Swapping side chains in an antibody Fv against HPr

The starting design is an antibody Fv with no reliably predicted placement on its target, the phosphocarrier protein HPr from Gammaproteobacteria, so none of its contacts can be trusted.

Target: MESFDFNITNENGLHTRPGALLVKACKVFSSSVTVTKGERTVNAKSLMKLMGLGICKNDQILVVVEGDDEAEAIVYLHGFLAELKG

Starting design: VH: EVQLVESGGGLVQPGRSLRLSCTASGFTFEIYKMSWVRQAPGKGLEWVAEINDEIYGNHTEYAESVKGRFTISRDDSKSIVYLQMNSLRTEDTALYYCTRTSFYFDLSIRILYHWMDVWGKGTTVTVSS VL: DIQMTQSPSSVSASVGDRVTITCRASQSIGSELNWYQQKPGKAPKLLIYATRSLQSGVPSRFSGSGSGTDFTLTISSLQPEDFASYFCQQSYVYPRTFGGGTKVEME

This is the structural model for those sequences.
Amino acid sequence: MESFDFNITNENGLHTRPGALLVKACKVFSSSVTVTKGERTVNAKSLMKLMGLGICKNDQILVVVEGDDEAEAIVYLHGFLAELKG
Amino acid sequence: EVQLVESGGGLVQPGRSLRLSCTASGFTFEIYKMSWVRQAPGKGLEWVAEINDEIYGNHTEYAESVKGRFTISRDDSKSIVYLQMNSLRTEDTALYYCTRTSFYFDLSIRILYHWMDVWGKGTTVTVSS
Amino acid sequence: DIQMTQSPSSVSASVGDRVTITCRASQSIGSELNWYQQKPGKAPKLLIYATRSLQSGVPSRFSGSGSGTDFTLTISSLQPEDFASYFCQQSYVYPRTFGGGTKVEME
């Protein structure tokens, strides 16, 4: 199991397109991926559940990855969030 | 095992076209940036083009010397990167390498580092009358 | 574009020598500099990324240092397999650019 905290820097947070891109990125990996904001944790491979968190710019999230490809997934998702625009 | 195998090089006349292919294996191709780097005979290395993954919309970047003439593309279902080279010039003569770009984000200083960690053997392009 | 100036262009050295290669960027690139080794007839191979991080399998006699515009690759005790050409490369902005290379030759 691997995890990291991240402070959201892009203008629209994880709404609409940026959120859909994160879901698409998560689905590349066989590992489970969860995102936590505050006390709420959701499956990051579900667009509806991810959108339900209402993640905005400057929100801090926790990303947890667990599975056979967790090492590759954690590195990719960390860089993905760092480069996210929009 | 991680491999990149280039093909499609050859001898062509100036003004003609050539398409290079790079077949990738042994890694999750669809999440990596892929690049072409060339080396003219007896010369140093020149970065040519780069294509990002589909999640980034297959965004491309080019060296000024090839912009408008070369097109990089990828087919993730086949794990292949292409370089379409149009309007070839004698100065395009080189050994063309396919490369994979890895990255790491350092949270403490908020820097995203990139490097080319896998290289193919290259394919030779000769542009001569 | 960021120009990368490598020096020297070549160096003659003996096994056991300490070899220092420098790379200067035309503007600050922070620590976003990589080093590659190329043996004759072979593809380049990554040695060092992010200025000082050794790629897996690279011997500890190789080290990198610097920041901003001035960078150094050091081979602490040259071995027979280290005779090769060495290239620095910046990854700070597009286009990616390489230094002109440094050929390390047997004396």

The structures and the effects on binding are all computed by a prediction model, with nothing measured. Numbering is sequential along each chain, and the baseline is the best design so far.

Round 1. Heavy-chain Asp53 to Ile replaces an acid in CDR-H2, partners unknown, with a branched hydrocarbon. Predicted recognition of HPr is poorer, and the start remains the baseline. The variant has no dependable placement either, so a need for polarity here is only a guess.

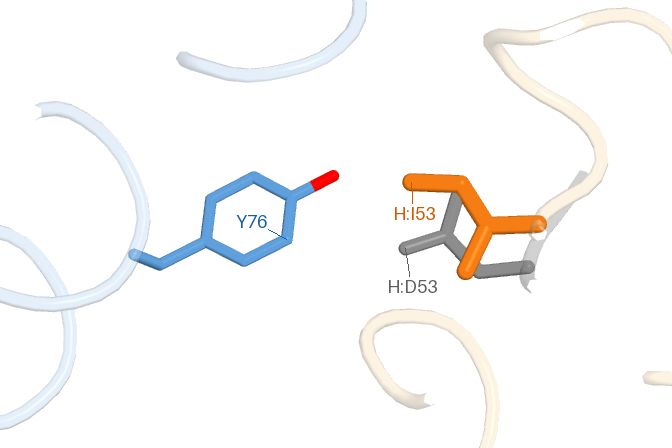
Heavy-chain Asp53 to Ile near HPr Tyr76, with the old side chain gray, the new one orange and target residues blue. These views use one predicted model apiece and draw its polar contacts as dashes; the description keeps to bonds found in a majority of the models.

Round 2. Heavy-chain Thr28 to Asn and Ile31 to Trp put an amide and a large ring into CDR-H1. This variant is predicted to bind less avidly than the baseline. Its position on HPr is uncertain, and the two swaps cannot be judged separately.

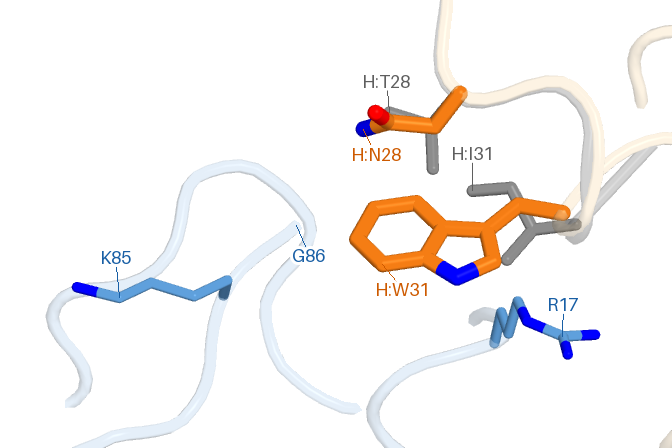
Heavy-chain Thr28 to Asn and Ile31 to Trp near HPr Arg17, Lys85 and Gly86, with the old binder laid onto the new pose.

Round 3. Heavy-chain Ile55 to Pro restricts the CDR-H2 backbone, while Phe105 to Asp trades a CDR-H3 ring for a charge. The computed outcome for engagement is a loss. Both remove hydrophobic surface, but no trustworthy contacts show whether that matters.

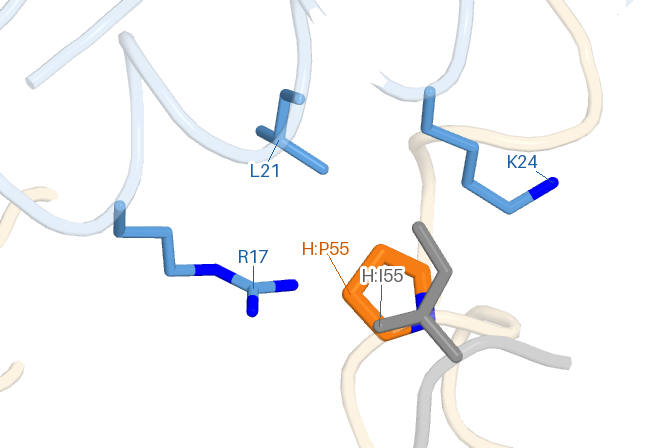
Heavy-chain Ile55 to Pro near HPr Arg17, Leu21 and Lys24, with the old binder laid onto the new pose.

Round 4. Heavy-chain Asp53 to Ser removes a charge, and Arg110 to Lys keeps one in CDR-H3. Predicted affinity stands below the baseline's. The docking is unresolved, and either swap could be responsible.

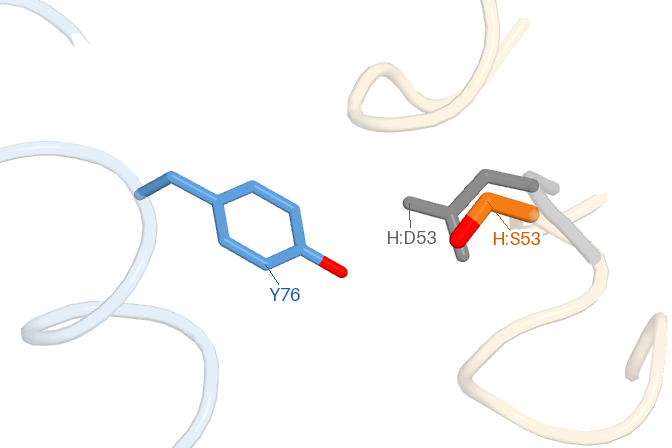
Heavy-chain Asp53 to Ser beside HPr Tyr76.

Round 5. Heavy-chain Ile31 to Leu moves a branch point, and Tyr56 to Ala strips a ring from CDR-H2. As for binding, the pair is expected to perform about like the baseline, and is not kept. With neither design clearly seated, this says little about what a formed interface needs.

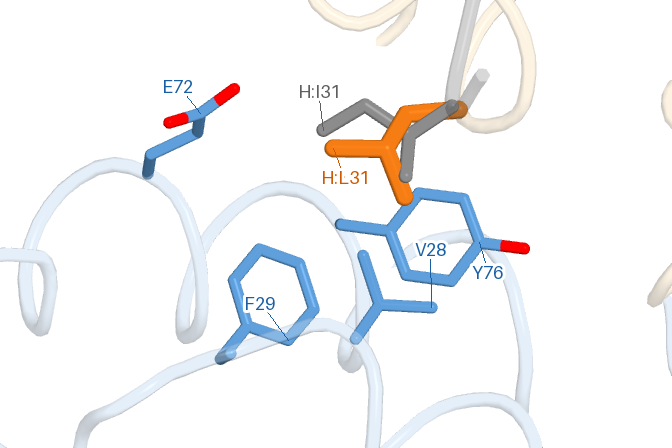
Heavy-chain Ile31 to Leu with HPr Val28, Phe29, Glu72 and Tyr76.

Round 6. Let's talk about heavy-chain Asp53 to Arg, a charge reversal. It hurts predicted binding. There are no reliable contacts to explain why, but hydrophobic and basic replacements have each lost on their own, suggesting that the small acid suits this position.

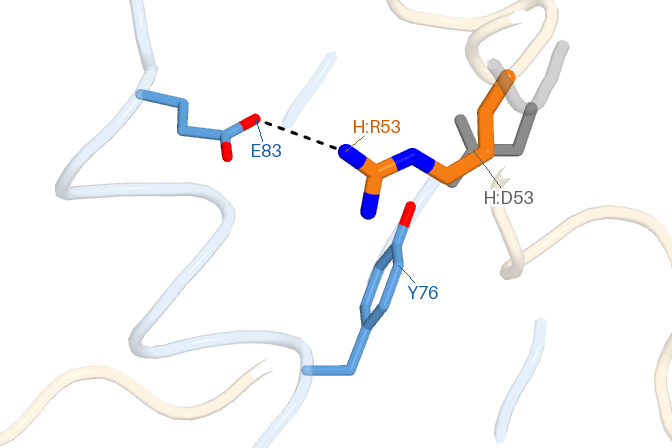
Heavy-chain Asp53 to Arg with HPr Tyr76 and Glu83.

Round 7. Heavy-chain Phe103 to Asp exchanges a CDR-H3 aromatic for an acid. Modelled recognition is poorer. Burying a charge can be costly, though the placement is too uncertain to show that here.

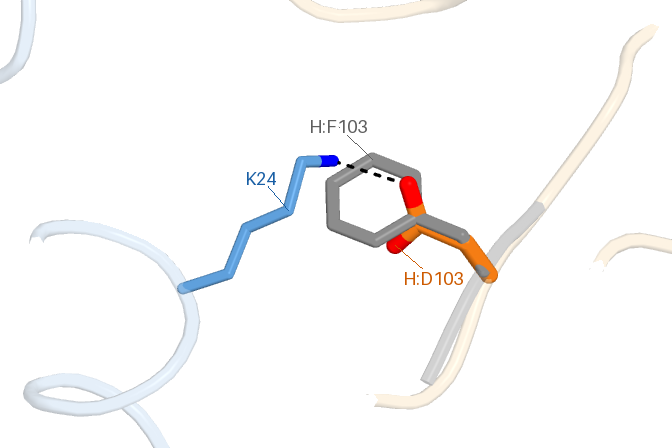
Heavy-chain Phe103 to Asp near HPr Lys24, with the old binder laid onto the new pose.

Round 8. Heavy-chain Ile31 to Met brings in a longer, more flexible hydrophobe. The variant is predicted to bind less avidly, with no settled structure to explain it. The baseline is still the starting design.

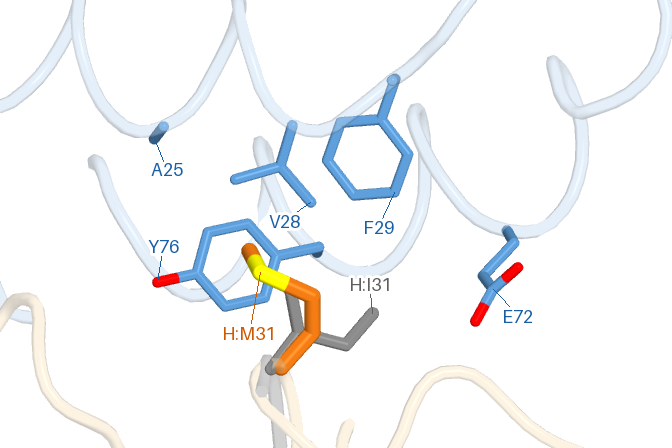
Heavy-chain Ile31 to Met with HPr Ala25, Val28, Phe29, Glu72 and Tyr76.

Round 9. Heavy-chain Thr28 to Arg adds a long, positive side chain, and Ile55 to Val trims one carbon. Neither old residue has known partners. The predicted outcome is a large improvement, and both swaps enter the baseline. The Fv now docks convincingly. Its Arg28 forms salt bridges with HPr Asp69 and Glu72, hydrogen-bonds to the backbone of HPr Val28 and lies against HPr Phe29. Heavy-chain Val55 rests on the target's helical residues Ala25 and Phe80. Charge pairing plausibly anchors the complex, but the credit belongs to the two swaps together.

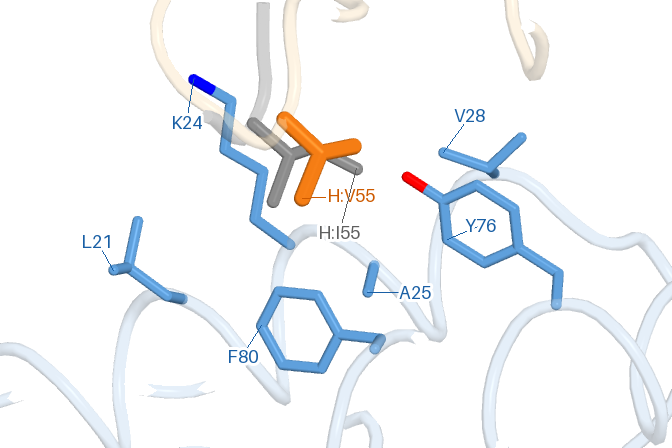
Heavy-chain Ile55 to Val among HPr Leu21, Lys24, Ala25, Val28, Tyr76 and Phe80.

Round 10. Heavy-chain Phe105 to Leu replaces a ring that touches HPr Phe6, His78 and Ala82. Computed affinity falls below the baseline's, so Phe stays. Leu keeps His78 and Ala82 but misses Phe6. Heavy-chain Phe103 and Leu112 also lose touch with HPr Gly79 and Ala82 respectively, suggesting that the ring both supplies reach and helps seat CDR-H3.

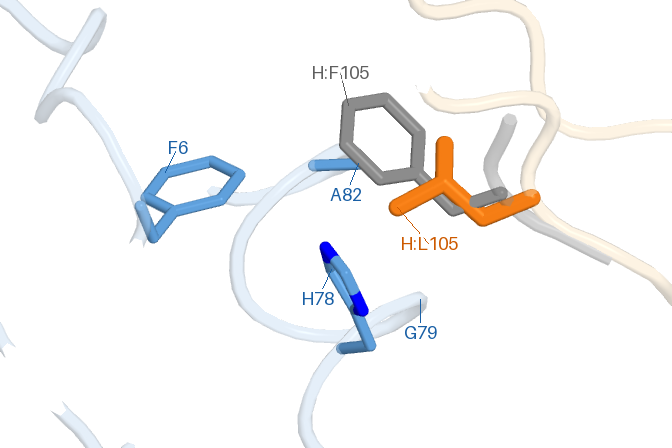
Heavy-chain Phe105 to Leu with HPr Phe6, His78, Gly79 and Ala82.

Round 11. Heavy-chain Arg28 to Gln neutralizes the partner of HPr Asp69 and Glu72, while heavy-chain Ile31 to Val shortens a side chain resting on HPr Phe29 and Tyr76. This pair is predicted to bind far more loosely and is dropped. The Fv no longer has a dependable placement. Gln cannot form salt bridges, a plausible cause, though the smaller Val may contribute.

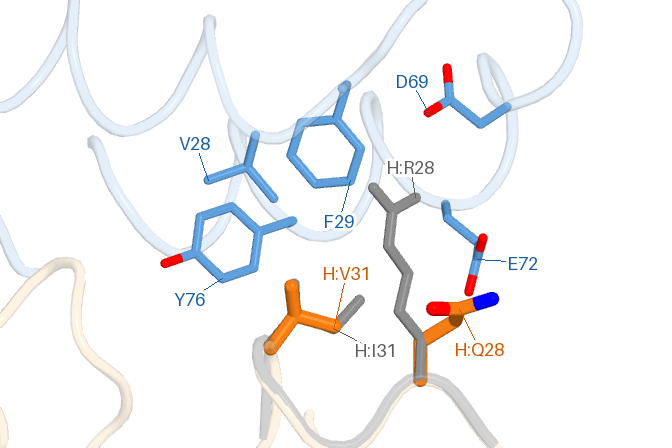
Heavy-chain Arg28 to Gln and Ile31 to Val, laid onto the earlier pose, with HPr Val28, Phe29, Asp69, Glu72 and Tyr76.

Round 12. Consider heavy-chain Tyr56 to Trp, where Tyr sits against HPr Phe80 and Glu83 and hydrogen-bonds to the latter. The swap helps predicted binding and joins the baseline. Trp gives up the hydrogen bond, keeps both neighbours and reaches HPr Leu84. Wider hydrophobic coverage probably outweighs the lost bond.

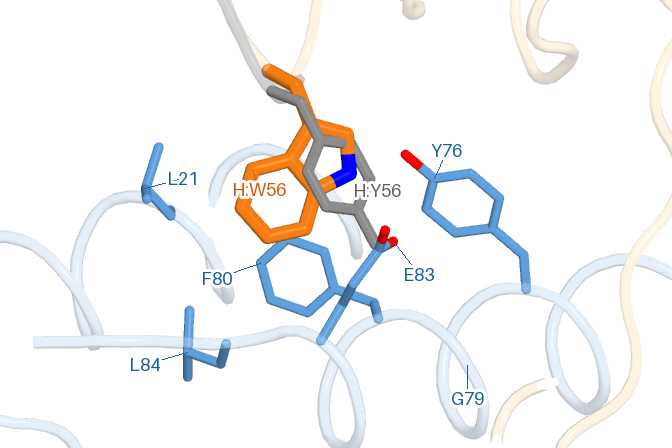
Heavy-chain Tyr56 to Trp with HPr residues including Phe80, Glu83 and Leu84.

Round 13. Heavy-chain Ile31 to Leu, now alone, reshapes the side chain touching HPr Phe29 and Tyr76. Predicted recognition is essentially intact, and the baseline keeps Ile. Leu holds both contacts and adds HPr Glu72. The isomers seem to fill this space similarly, and an extra contact need not bring a gain.

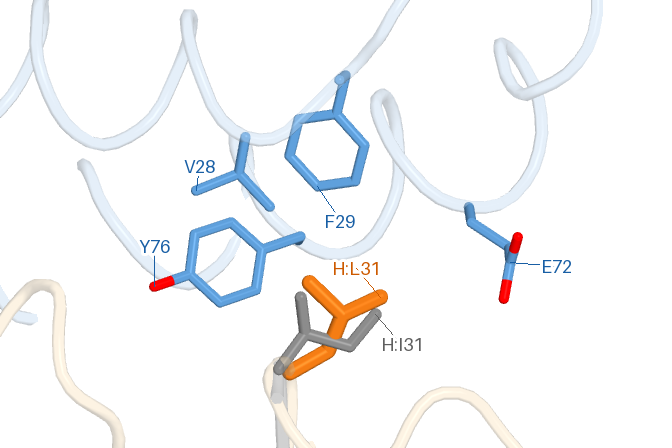
Heavy-chain Ile31 to Leu beside HPr Val28, Phe29, Glu72 and Tyr76.

Round 14. Heavy-chain Leu107 to Ser changes a CDR-H3 residue that only grazes HPr Asp5 and His78. The variant is expected to bind more avidly and becomes the baseline. Ser merely brushes His78, so contacts do not explain the gain. A small polar group may suit this spot better than a poorly buried hydrophobe.

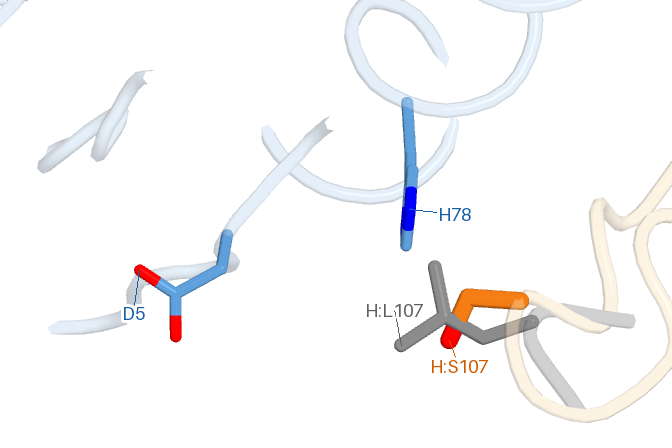
Heavy-chain Leu107 to Ser near HPr Asp5 and His78.

Round 15. Heavy-chain Phe103 to Gly deletes a ring lying on HPr Tyr76 and Gly79. The computed outcome for engagement is little change, and Phe stays. Gly makes only glancing contact with HPr Val75, so the ring's packing apparently adds little overall.

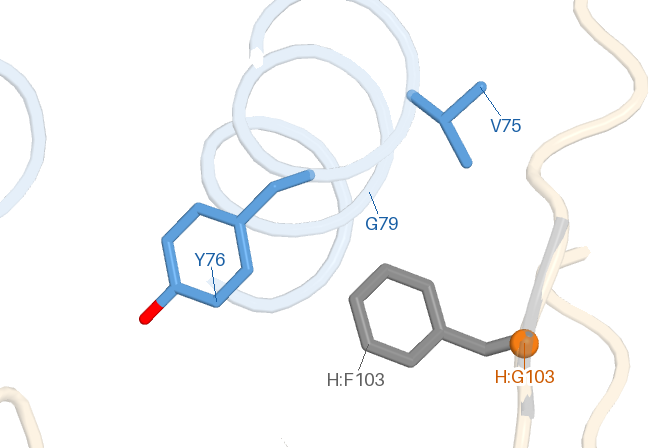
Heavy-chain Phe103 to Gly with HPr Val75, Tyr76 and Gly79.

Round 16. Heavy-chain Phe103 to Ser substitutes a small polar group for that same ring on HPr Tyr76 and Gly79. Predicted affinity stands about level with the baseline, which is retained. Ser also just skims HPr Val75, supporting the idea that bulk is optional here.

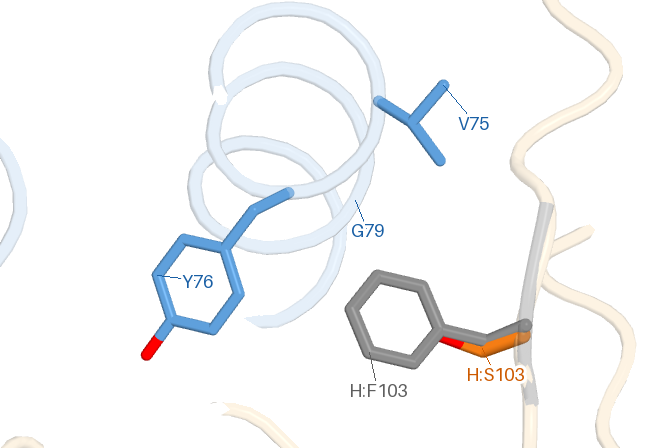
Heavy-chain Phe103 to Ser with HPr Val75, Tyr76 and Gly79.

Round 17. Heavy-chain Trp56 to Leu and Phe103 to Ser remove two rings, the first touching HPr Phe80, Glu83 and Leu84, the second HPr Tyr76 and Gly79. Modelled binding is looser, and neither swap is kept. Leu meets the same residues as Trp, while Ser grazes HPr Val75. Heavy-chain Arg28 and Glu30 gain packing against HPr Val28, as does heavy-chain Ile31 against HPr Glu72, but a backbone hydrogen bond between heavy-chain Glu54 and HPr Lys24 disappears. Since Ser alone is tolerated, Leu is the likelier cause, perhaps covering less surface and letting the Fv shift.

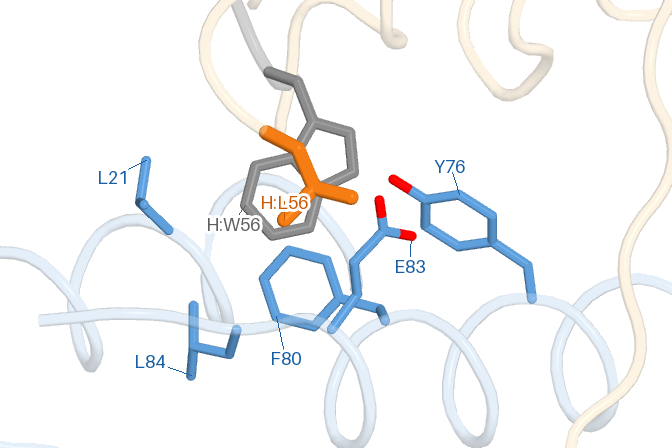
Heavy-chain Trp56 to Leu with HPr Leu21, Tyr76, Phe80, Glu83 and Leu84.

The best design is the round 14 baseline, carrying heavy-chain Thr28 to Arg, Ile55 to Val, Tyr56 to Trp and Leu107 to Ser. It has a confidently modelled interface and is predicted to bind far better than the start.

Final design: VH: EVQLVESGGGLVQPGRSLRLSCTASGFRFEIYKMSWVRQAPGKGLEWVAEINDEVWGNHTEYAESVKGRFTISRDDSKSIVYLQMNSLRTEDTALYYCTRTSFYFDSSIRILYHWMDVWGKGTTVTVSS VL: DIQMTQSPSSVSASVGDRVTITCRASQSIGSELNWYQQKPGKAPKLLIYATRSLQSGVPSRFSGSGSGTDFTLTISSLQPEDFASYFCQQSYVYPRTFGGGTKVEME

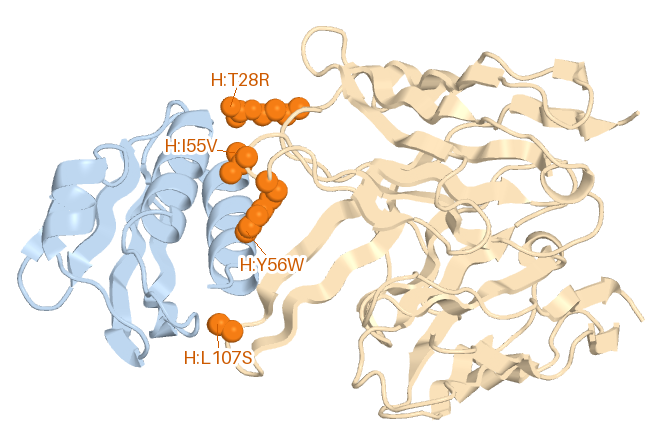
The final complex, with HPr pale blue, the Fv pale orange and side chains that differ from the start as orange spheres.

So what does HPr want? In CDR-H1, the predictions favor Arg at heavy-chain 28, facing the target's Asp69 and Glu72, although it is only tested alongside other swaps. Ile or Leu at 31 covers HPr Phe29 and Tyr76.

In CDR-H2, they favor Asp53 hydrogen-bonding to HPr Tyr76, a compact Val55 against the helices and a broad Trp56 over HPr Phe80 and Leu84. Heavy-chain Lys33 and Glu54, never varied, add salt bridges to HPr Glu83 and Lys24 respectively.

In CDR-H3, they favor an aromatic Phe105 reaching HPr Phe6 and a small, polar Ser107. Heavy-chain Arg110 hydrogen-bonds to the backbone of HPr Asn7, and heavy-chain Leu112 leans on HPr Glu83. Heavy-chain position 103 tolerates Gly or Ser.

On the heavy chain, the predictions argue against replacing Asp53, shrinking Trp56 or Phe105 to Leu, or neutralizing Arg28 while shortening Ile31. Met at 31 and Asp at 103 also look unfavorable, though both are tried only in the uncertainly placed starting design.